The starting design is an 84-residue helical minibinder against a DUF2158 domain-containing protein from unclassified Acidobacteriota. All structures and effects described here are predictions from a structural model, plausible but not experimentally verified.

Target sequence: MADLKPGDVVRVSPLKGPWMIVESREDKSAVCFWFDKNDAYHRETFSLAVLEPKKSETSGISGFAGSHRKTGV

Starting design: SSERLIKIREKLDELANILYNAVPGKERVTDESIVEALEGFDDGSEEIIEELMGEGISEDDIDDVVWQVAVNFIAKLTKLLEAQ

A model of the two together, with the target as the first chain:
């Protein structure tokens, strides 16, 4: 959670709200923005503790370094 | 119907207000207290929706209302956390 950075995609867990983009972050919070279903822009600041990244930490063999086709590119 | 959605919104606002005021000592808001309040809101909102959900209300409309109410109350708690 402390590794959130601008451009990351997050949501407020456990709500079924929109995915948002981190605009900036401070020590305990991040400013996030999103567009609602009517394409209206929204911006709000959330505690890092309630933010969940869209992708979990890579922990498997299929991680970035091991994700290749057998024949390569 | 819009009448039911308005009633649901009112109950969610009431729930959020109760949870916000139940946070121990506003000058001592913590990450855990924000998470606990949000979890309480999620649980309580399920009960409100289950009781009042009806014909003419889409799941998307419910999710939007839940989100709108939650954003306001979590943002207030986040501001208190930042002030510490």
């Amino acid at each position: 959670m402390a590794d959130l950075k601008p451009g990351d995609v997050v949501r407020v867990s456990p709500l079924k709200g929109p995915w948002m983009i981190v605009e900036s972050r401070e020590d305990k919070s991040a400013v996030c923005f999103w567009f609602d279903k009517n394409d209206a822009y929204h911006r709000e600041t959330f505690s890092l503790a309630v933010l969940e990244p869209k992708k979990s930490e890579t922990s498997g063999i299929s991680g970035f370094a091991g994700s290749h086709r057998k024949t390569g590119v | 119907s819009s009448e039911r959605l308005i009633k649901i919104r009112e109950k969610l606002d009431e729930l959020a207000n109760i949870l916000y005021n139940a946070v121990p000592g506003k000058e001592r808001v913590t990450d855990e207290s924000i998470v606990e309040a949000l979890e309480g809101f999620d649980d309580g909102s399920e009960e409100i929706i289950e009781e009042l959900m009806g014909e003419g209300i889409s799941e998307d409309d419910i999710d939007d209302v839940v989100w709108q109410v939650a954003v306001n109350f979590i943002a207030k708690l986040t501001k208190l956390l930042e002030a510490q």

The binder meets the target through helices 2 and 3. On helix 3, W67 lies in a largely hydrophobic patch formed by target V12, L15, G17, P18, M20, W34 and F46. Nearby, V71 touches target W34, E44 and F46, T78 hydrogen-bonds to the backbone of target S47, and D64 forms a salt bridge with target K37. On helix 2, L38 covers target P14, L15 and V50, while D31 and V35 rest against target A49. Substitutions always refer to the binder, and each design is made from, and compared with, the best so far, called the baseline.

## Design 1

I34W, I74L and A75G are predicted to weaken binding greatly. W34 presses more closely on target S47 and V50, but T78 loses its backbone hydrogen bond, perhaps displaced by the bulky ring. G75 gives up most of the contact with target E44, and L74, like the isoleucine before it, only grazes the target.

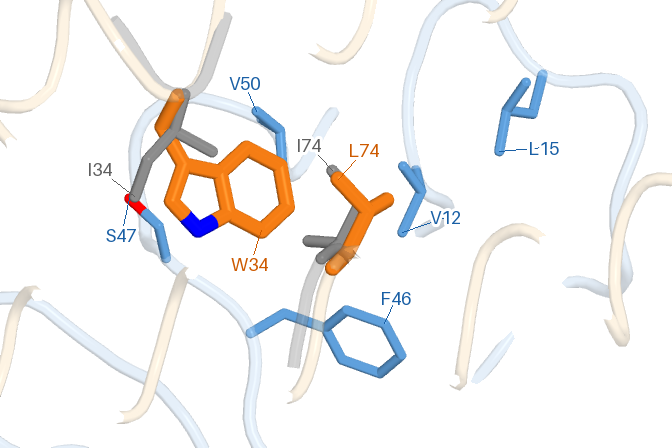
I34W and I74L near target V12, L15, S47 and V50, with old side chains gray, new ones orange and target residues blue. These views use one predicted model apiece and draw its polar contacts as dashes; the text goes by what most predictions agree on, which may be fewer bonds.

## Design 2

With D31L, D64Q and V71W, predicted binding is much weaker. The binder cannot be placed reliably, so any explanation is tentative. Glutamine lacks the charge for the salt bridge with target K37, and tryptophan may be too large for the space against target W34 and F46.

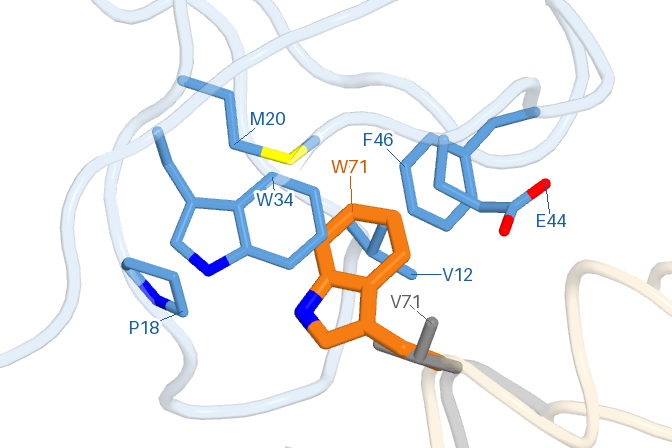
V71W laid onto the baseline pose, beside target W34, E44 and F46.

## Design 3

L38Q, T78Y and L81S are expected to weaken binding sharply. Q38 gains a hydrogen bond to the backbone of target S13. However, Y78 trades the bond to the target S47 backbone for one to target S29, E82 loses its own bond to that serine, and S81 leaves target K28. The new polar contacts apparently do not compensate.

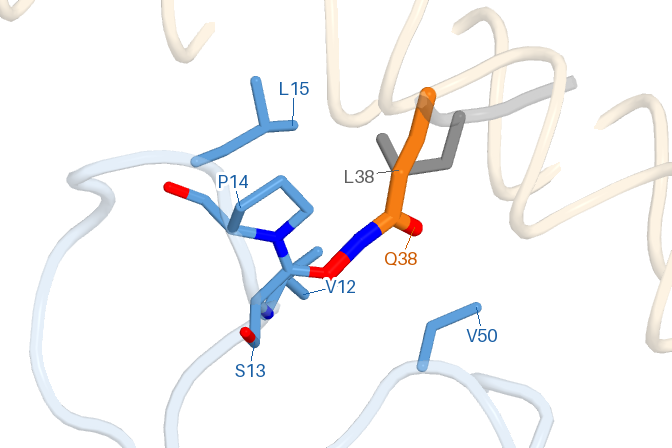
L38Q among target V12, S13, P14, L15 and V50.

## Design 4

D31E, D63E and A75V are predicted to strengthen binding, and this design becomes the baseline. The partners are unchanged: E31 lies against target A49, E63 brushes target K16, and V75 rests on target E44. Slightly larger side chains may fit more snugly while preserving charge, but the contacts do not reveal the source of the gain.

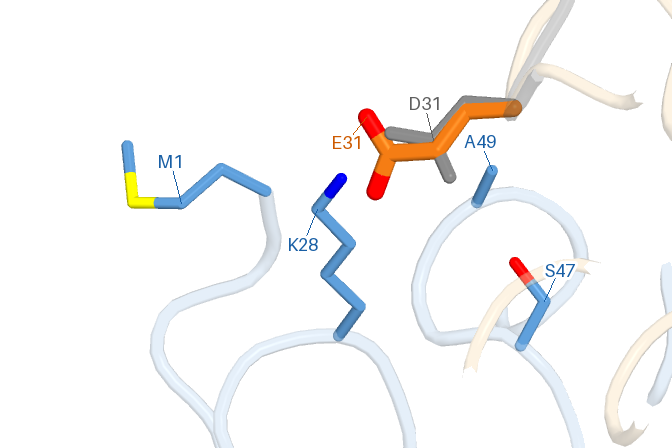
D31E near target K28, S47 and A49.

## Design 5

Combining E31L, V35I and D60E greatly weakens predicted binding. In the baseline, E31 and V35 both touch target A49, and D60 skims target K37. No dependable arrangement emerges for the variant. Losing the acid or crowding target A49 could each contribute.

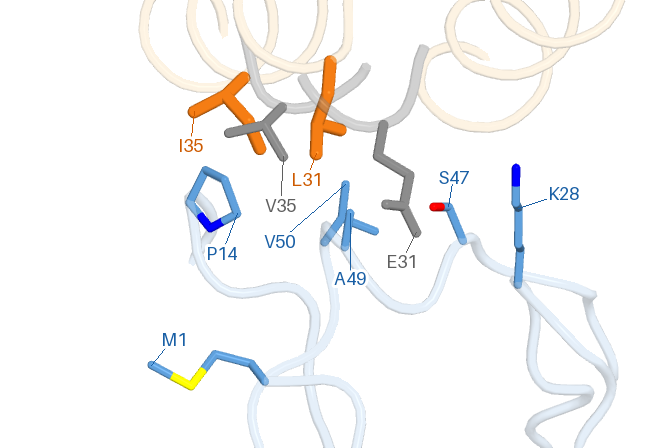
E31L and V35I laid onto the baseline pose, near target A49 and V50.

## Design 6

D61E, V75N and T78Y are predicted to weaken binding severely. N75 hydrogen-bonds to target E44, but E61 drops the salt bridge that D61 makes with target K37. Y78 loses both the bond to the target S47 backbone and the packing against target T45 and F46. As in design 3, tyrosine seems unable to sit against this strand as threonine does.

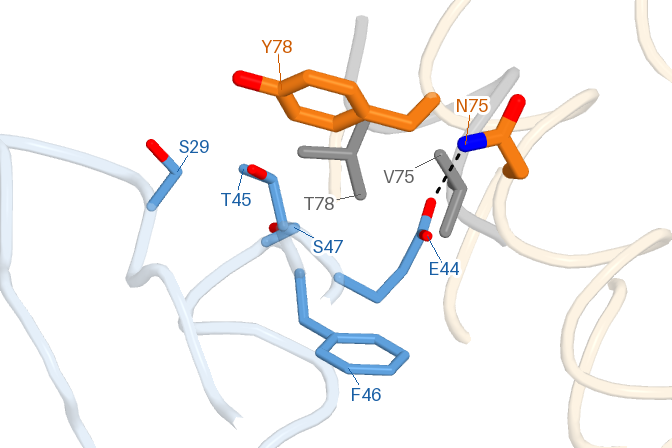
T78Y and V75N beside target S29, E44, T45, F46 and S47.

## Design 7

Modelled binding weakens greatly with I34L, D61L and I74N. L34 remains marginal, and L61 cannot form the salt bridge with target K37. N74 gains a hydrogen bond to the backbone of target T45, while V71 and T78 both come away from target F46. A polar amide may be a poor match for these nonpolar surroundings.

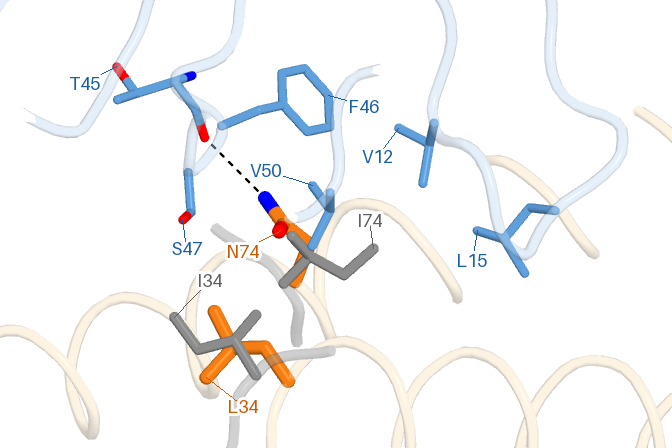
I74N and I34L near target T45, F46, S47 and V50.

## Design 8

E31M, W67I and E82Q are predicted to weaken binding drastically, and the binder's position becomes uncertain. Isoleucine probably cannot span the patch that the tryptophan ring covers, although the changes facing target A49 and S29 may also matter.

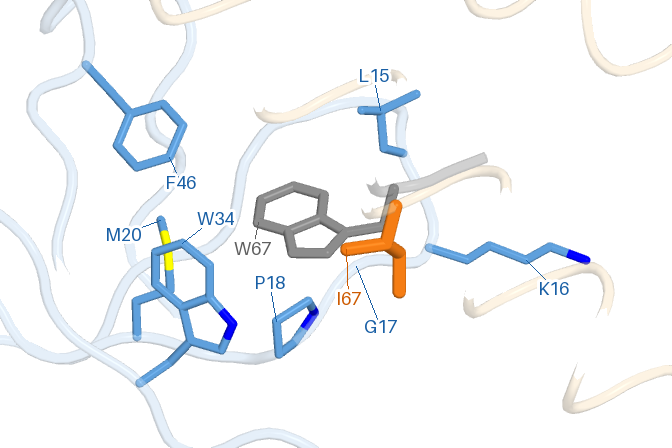
W67I laid onto the baseline pose, among target L15, P18, M20, W34 and F46.

## Design 9

For E31V, I34K and T78L, the prediction is much weaker binding, with no well-defined complex. Leucine lacks the hydroxyl with which T78 can bond to the target S47 backbone, and K34 would bring a charge close to nonpolar target V50. Either could be costly.

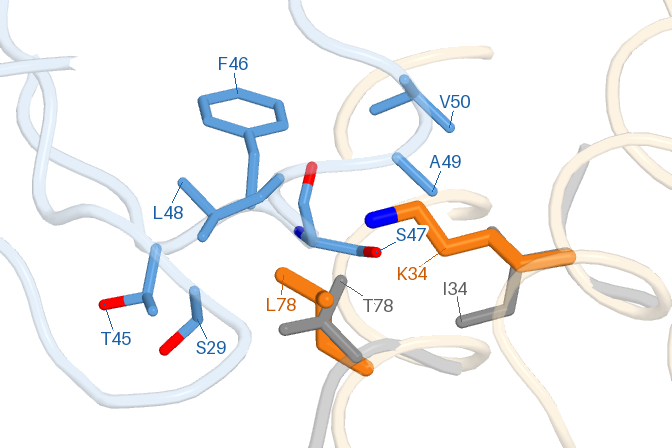
T78L and I34K laid onto the baseline pose, near target F46, S47 and V50.

## Design 10

D60N, T78S and E82R are expected to weaken binding greatly. S78 keeps the bond to the target S47 backbone but loses contact with target T45. R82 leaves target S29 for a salt bridge with target E26, and N60 makes no lasting contact. Threonine's methyl group may matter alongside its hydroxyl, though this design does not isolate it.

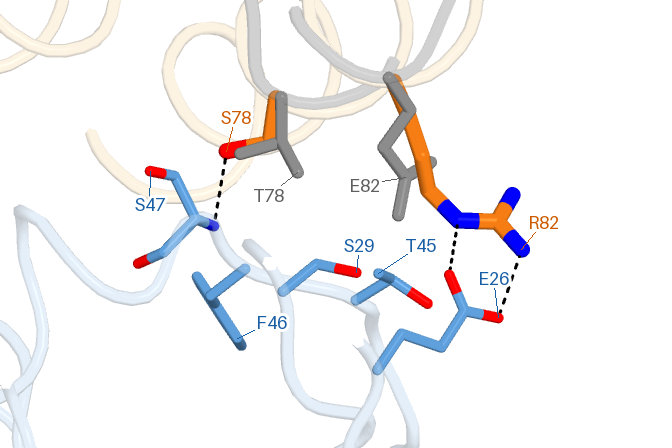
T78S and E82R beside target E26, S29, T45 and S47.

## Design 11

Together, E31N, W67I and T78L weaken predicted binding severely. The variant has no trustworthy placement from which to read contacts. It lacks both the ring that covers the hydrophobic patch and the hydroxyl facing target S47, which plausibly accounts for the loss.

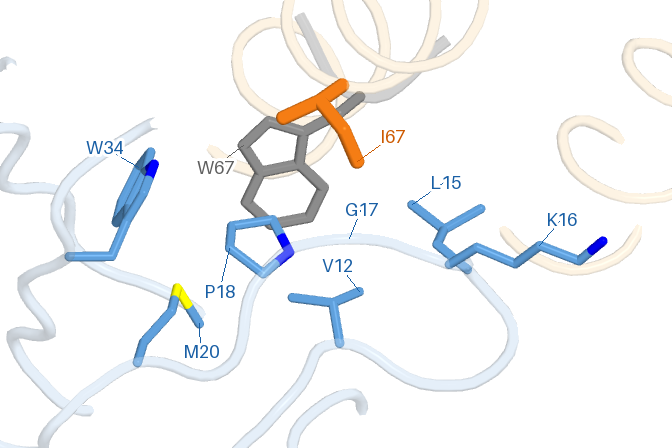
W67I laid onto the baseline pose, near target V12, L15, P18, M20 and W34.

## Design 12

E31D, V35E and T78E are predicted to weaken binding, though less severely. D31 hydrogen-bonds to target S47, and E78 retains a bond to that residue's backbone, which may soften the loss. Packing thins, however: E35 only grazes target A49, E78 leaves target T45, and L81 and E82 lose target K28 and S29, respectively.

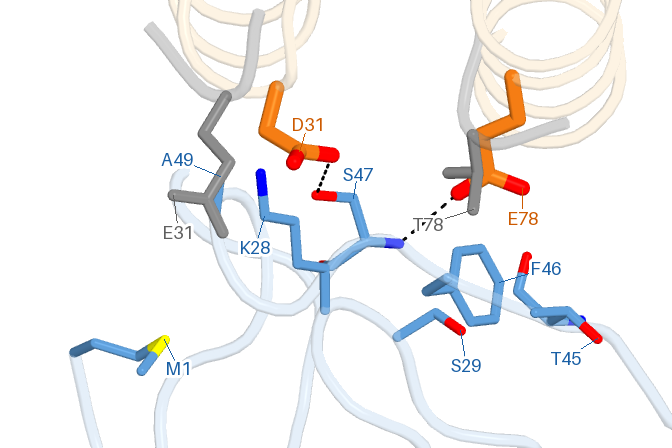
T78E and E31D near target T45, F46, S47 and A49.

## Design 13

With E31F, L38Y and D60Q, computed binding is far weaker. Each gains contact: F31 with target K28, Y38 through a hydrogen bond to the target L15 backbone, and Q60 with target K37. Yet Y38 loses target V50, D42 loses target P14, and W67 loses target F46, suggesting that the added rings shift the binder from its seat.

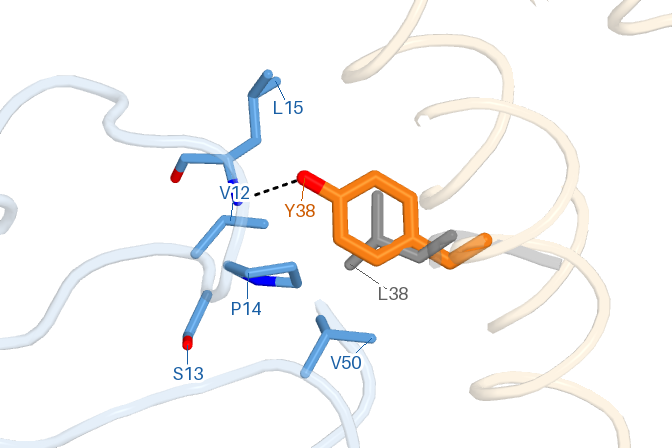
L38Y among target V12, S13, P14, L15 and V50.

## Design 14

I34V, D42R and D61E leave predicted binding essentially unchanged and are not carried forward. V34 stays peripheral, and R42 still touches target P14 despite the charge reversal. E61 again loses the salt bridge with target K37, so that loss alone is unlikely to explain designs 6 and 7.

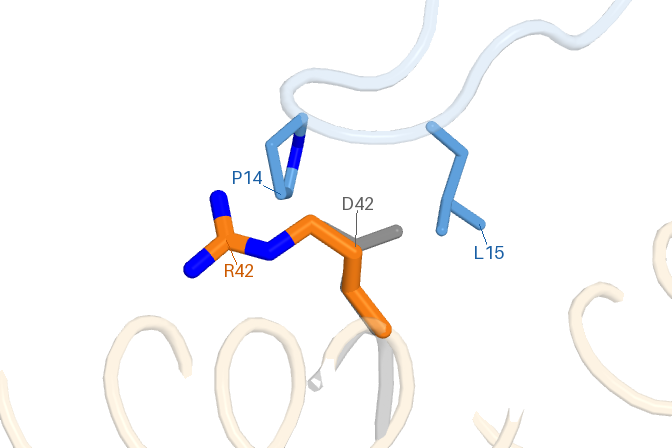
D42R beside target P14 and L15.

## Design 15

I74T, V75Y and L81D are predicted to weaken binding greatly. T74 rests on target F46, Y75 moves from target E44 to T45, and D81 exchanges contact with target K28 for a hydrogen bond to target S47. Farther away, V35, D42 and W67 lose target A49, P14 and M20, respectively, as though the whole binder has tilted.

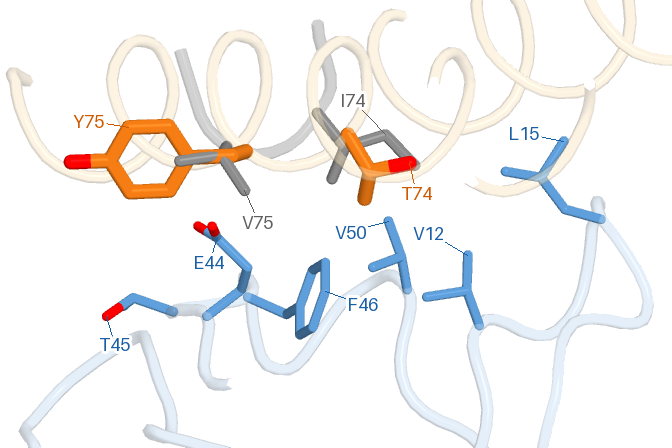
I74T and V75Y near target V12, E44, T45 and F46.

## Design 16

Much weaker binding is expected from E31M, W67Y and T78S, and no reliable bound arrangement is found. Tyrosine is aromatic but smaller and more polar than tryptophan, so it may cover the patch poorly. Its effect cannot be separated from those of the other substitutions.

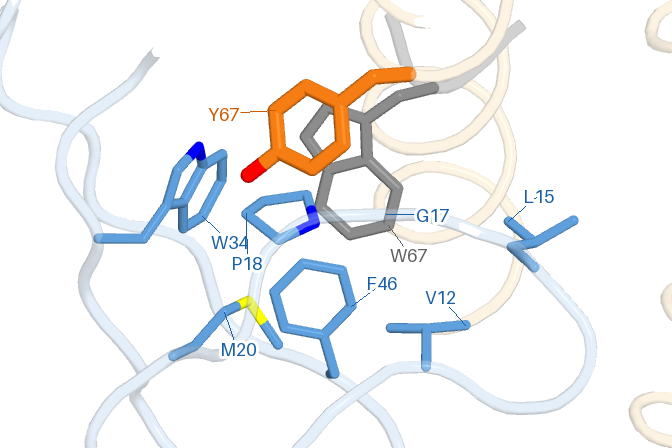
W67Y laid onto the baseline pose, among target L15, P18, M20, W34 and F46.

## Design 17

P24A, M53K and E82L are predicted to strengthen binding, and all are kept. L82 still lies against target S29, without the former hydrogen bond. I74 settles onto target V12, while V71 loses target F46 and L81 loses target K28. Positions 24, in helix 1, and 53, in a loop, have no persistent target contact before or after, and may act through the binder's own fold. The contacts do not clearly explain the gain.

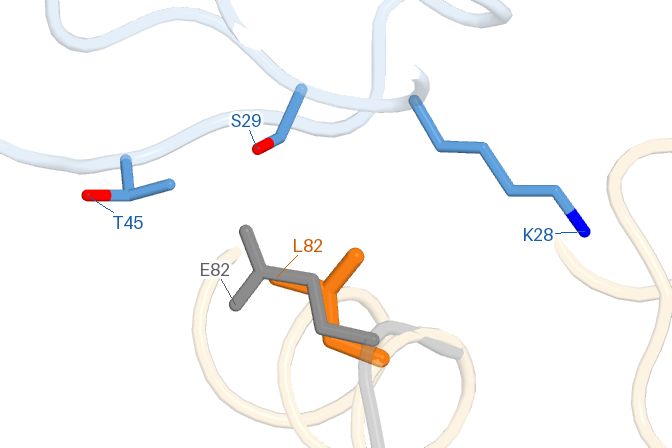
E82L beside target K28, S29 and T45.

## The resulting design

Design 17 is the best overall. It carries P24A, D31E, M53K, D63E, A75V and E82L, and is predicted to bind much more strongly than the starting design, through a confidently modelled interface.

Final sequence: SSERLIKIREKLDELANILYNAVAGKERVTEESIVEALEGFDDGSEEIIEELKGEGISEDDIEDVVWQVAVNFIVKLTKLLLAQ

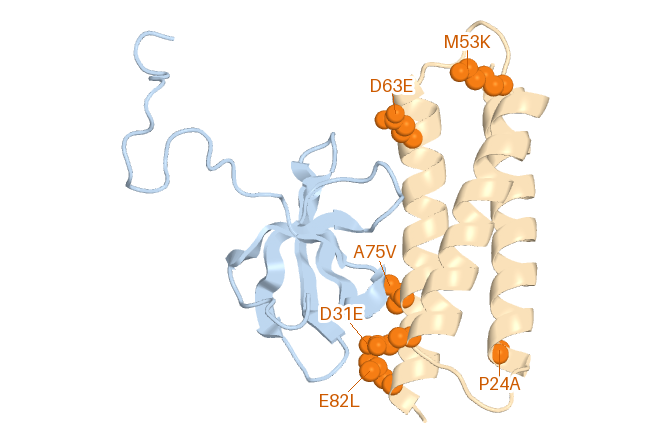
The whole final complex, with the target pale blue, the binder pale orange and side chains that differ from the start as orange spheres.

Because substitutions are always combined, preferences at single positions remain inferences. The predictions favor a core with tryptophan at binder position 67 over the hydrophobic patch, leucine at 38 against target P14, L15 and V50, and threonine at 78, which both packs along the target strand and bonds to its S47 backbone. Around this core they favor compact nonpolar side chains, namely V35, V71, I74 and V75. At the rim, they favor keeping E31 beside target A49 and D64 paired with target K37, and they accept leucine at 82. Positions 42 and 61 appear more tolerant.

The predictions disfavor replacing W67 or T78, adding aromatic bulk at binder positions 31, 34, 38, 71 or 75, and putting polar groups at the nonpolar packing positions. A new hydrogen bond or salt bridge repeatedly accompanies weaker predicted binding, so the favored approach is to preserve the core packing and make modest changes around it.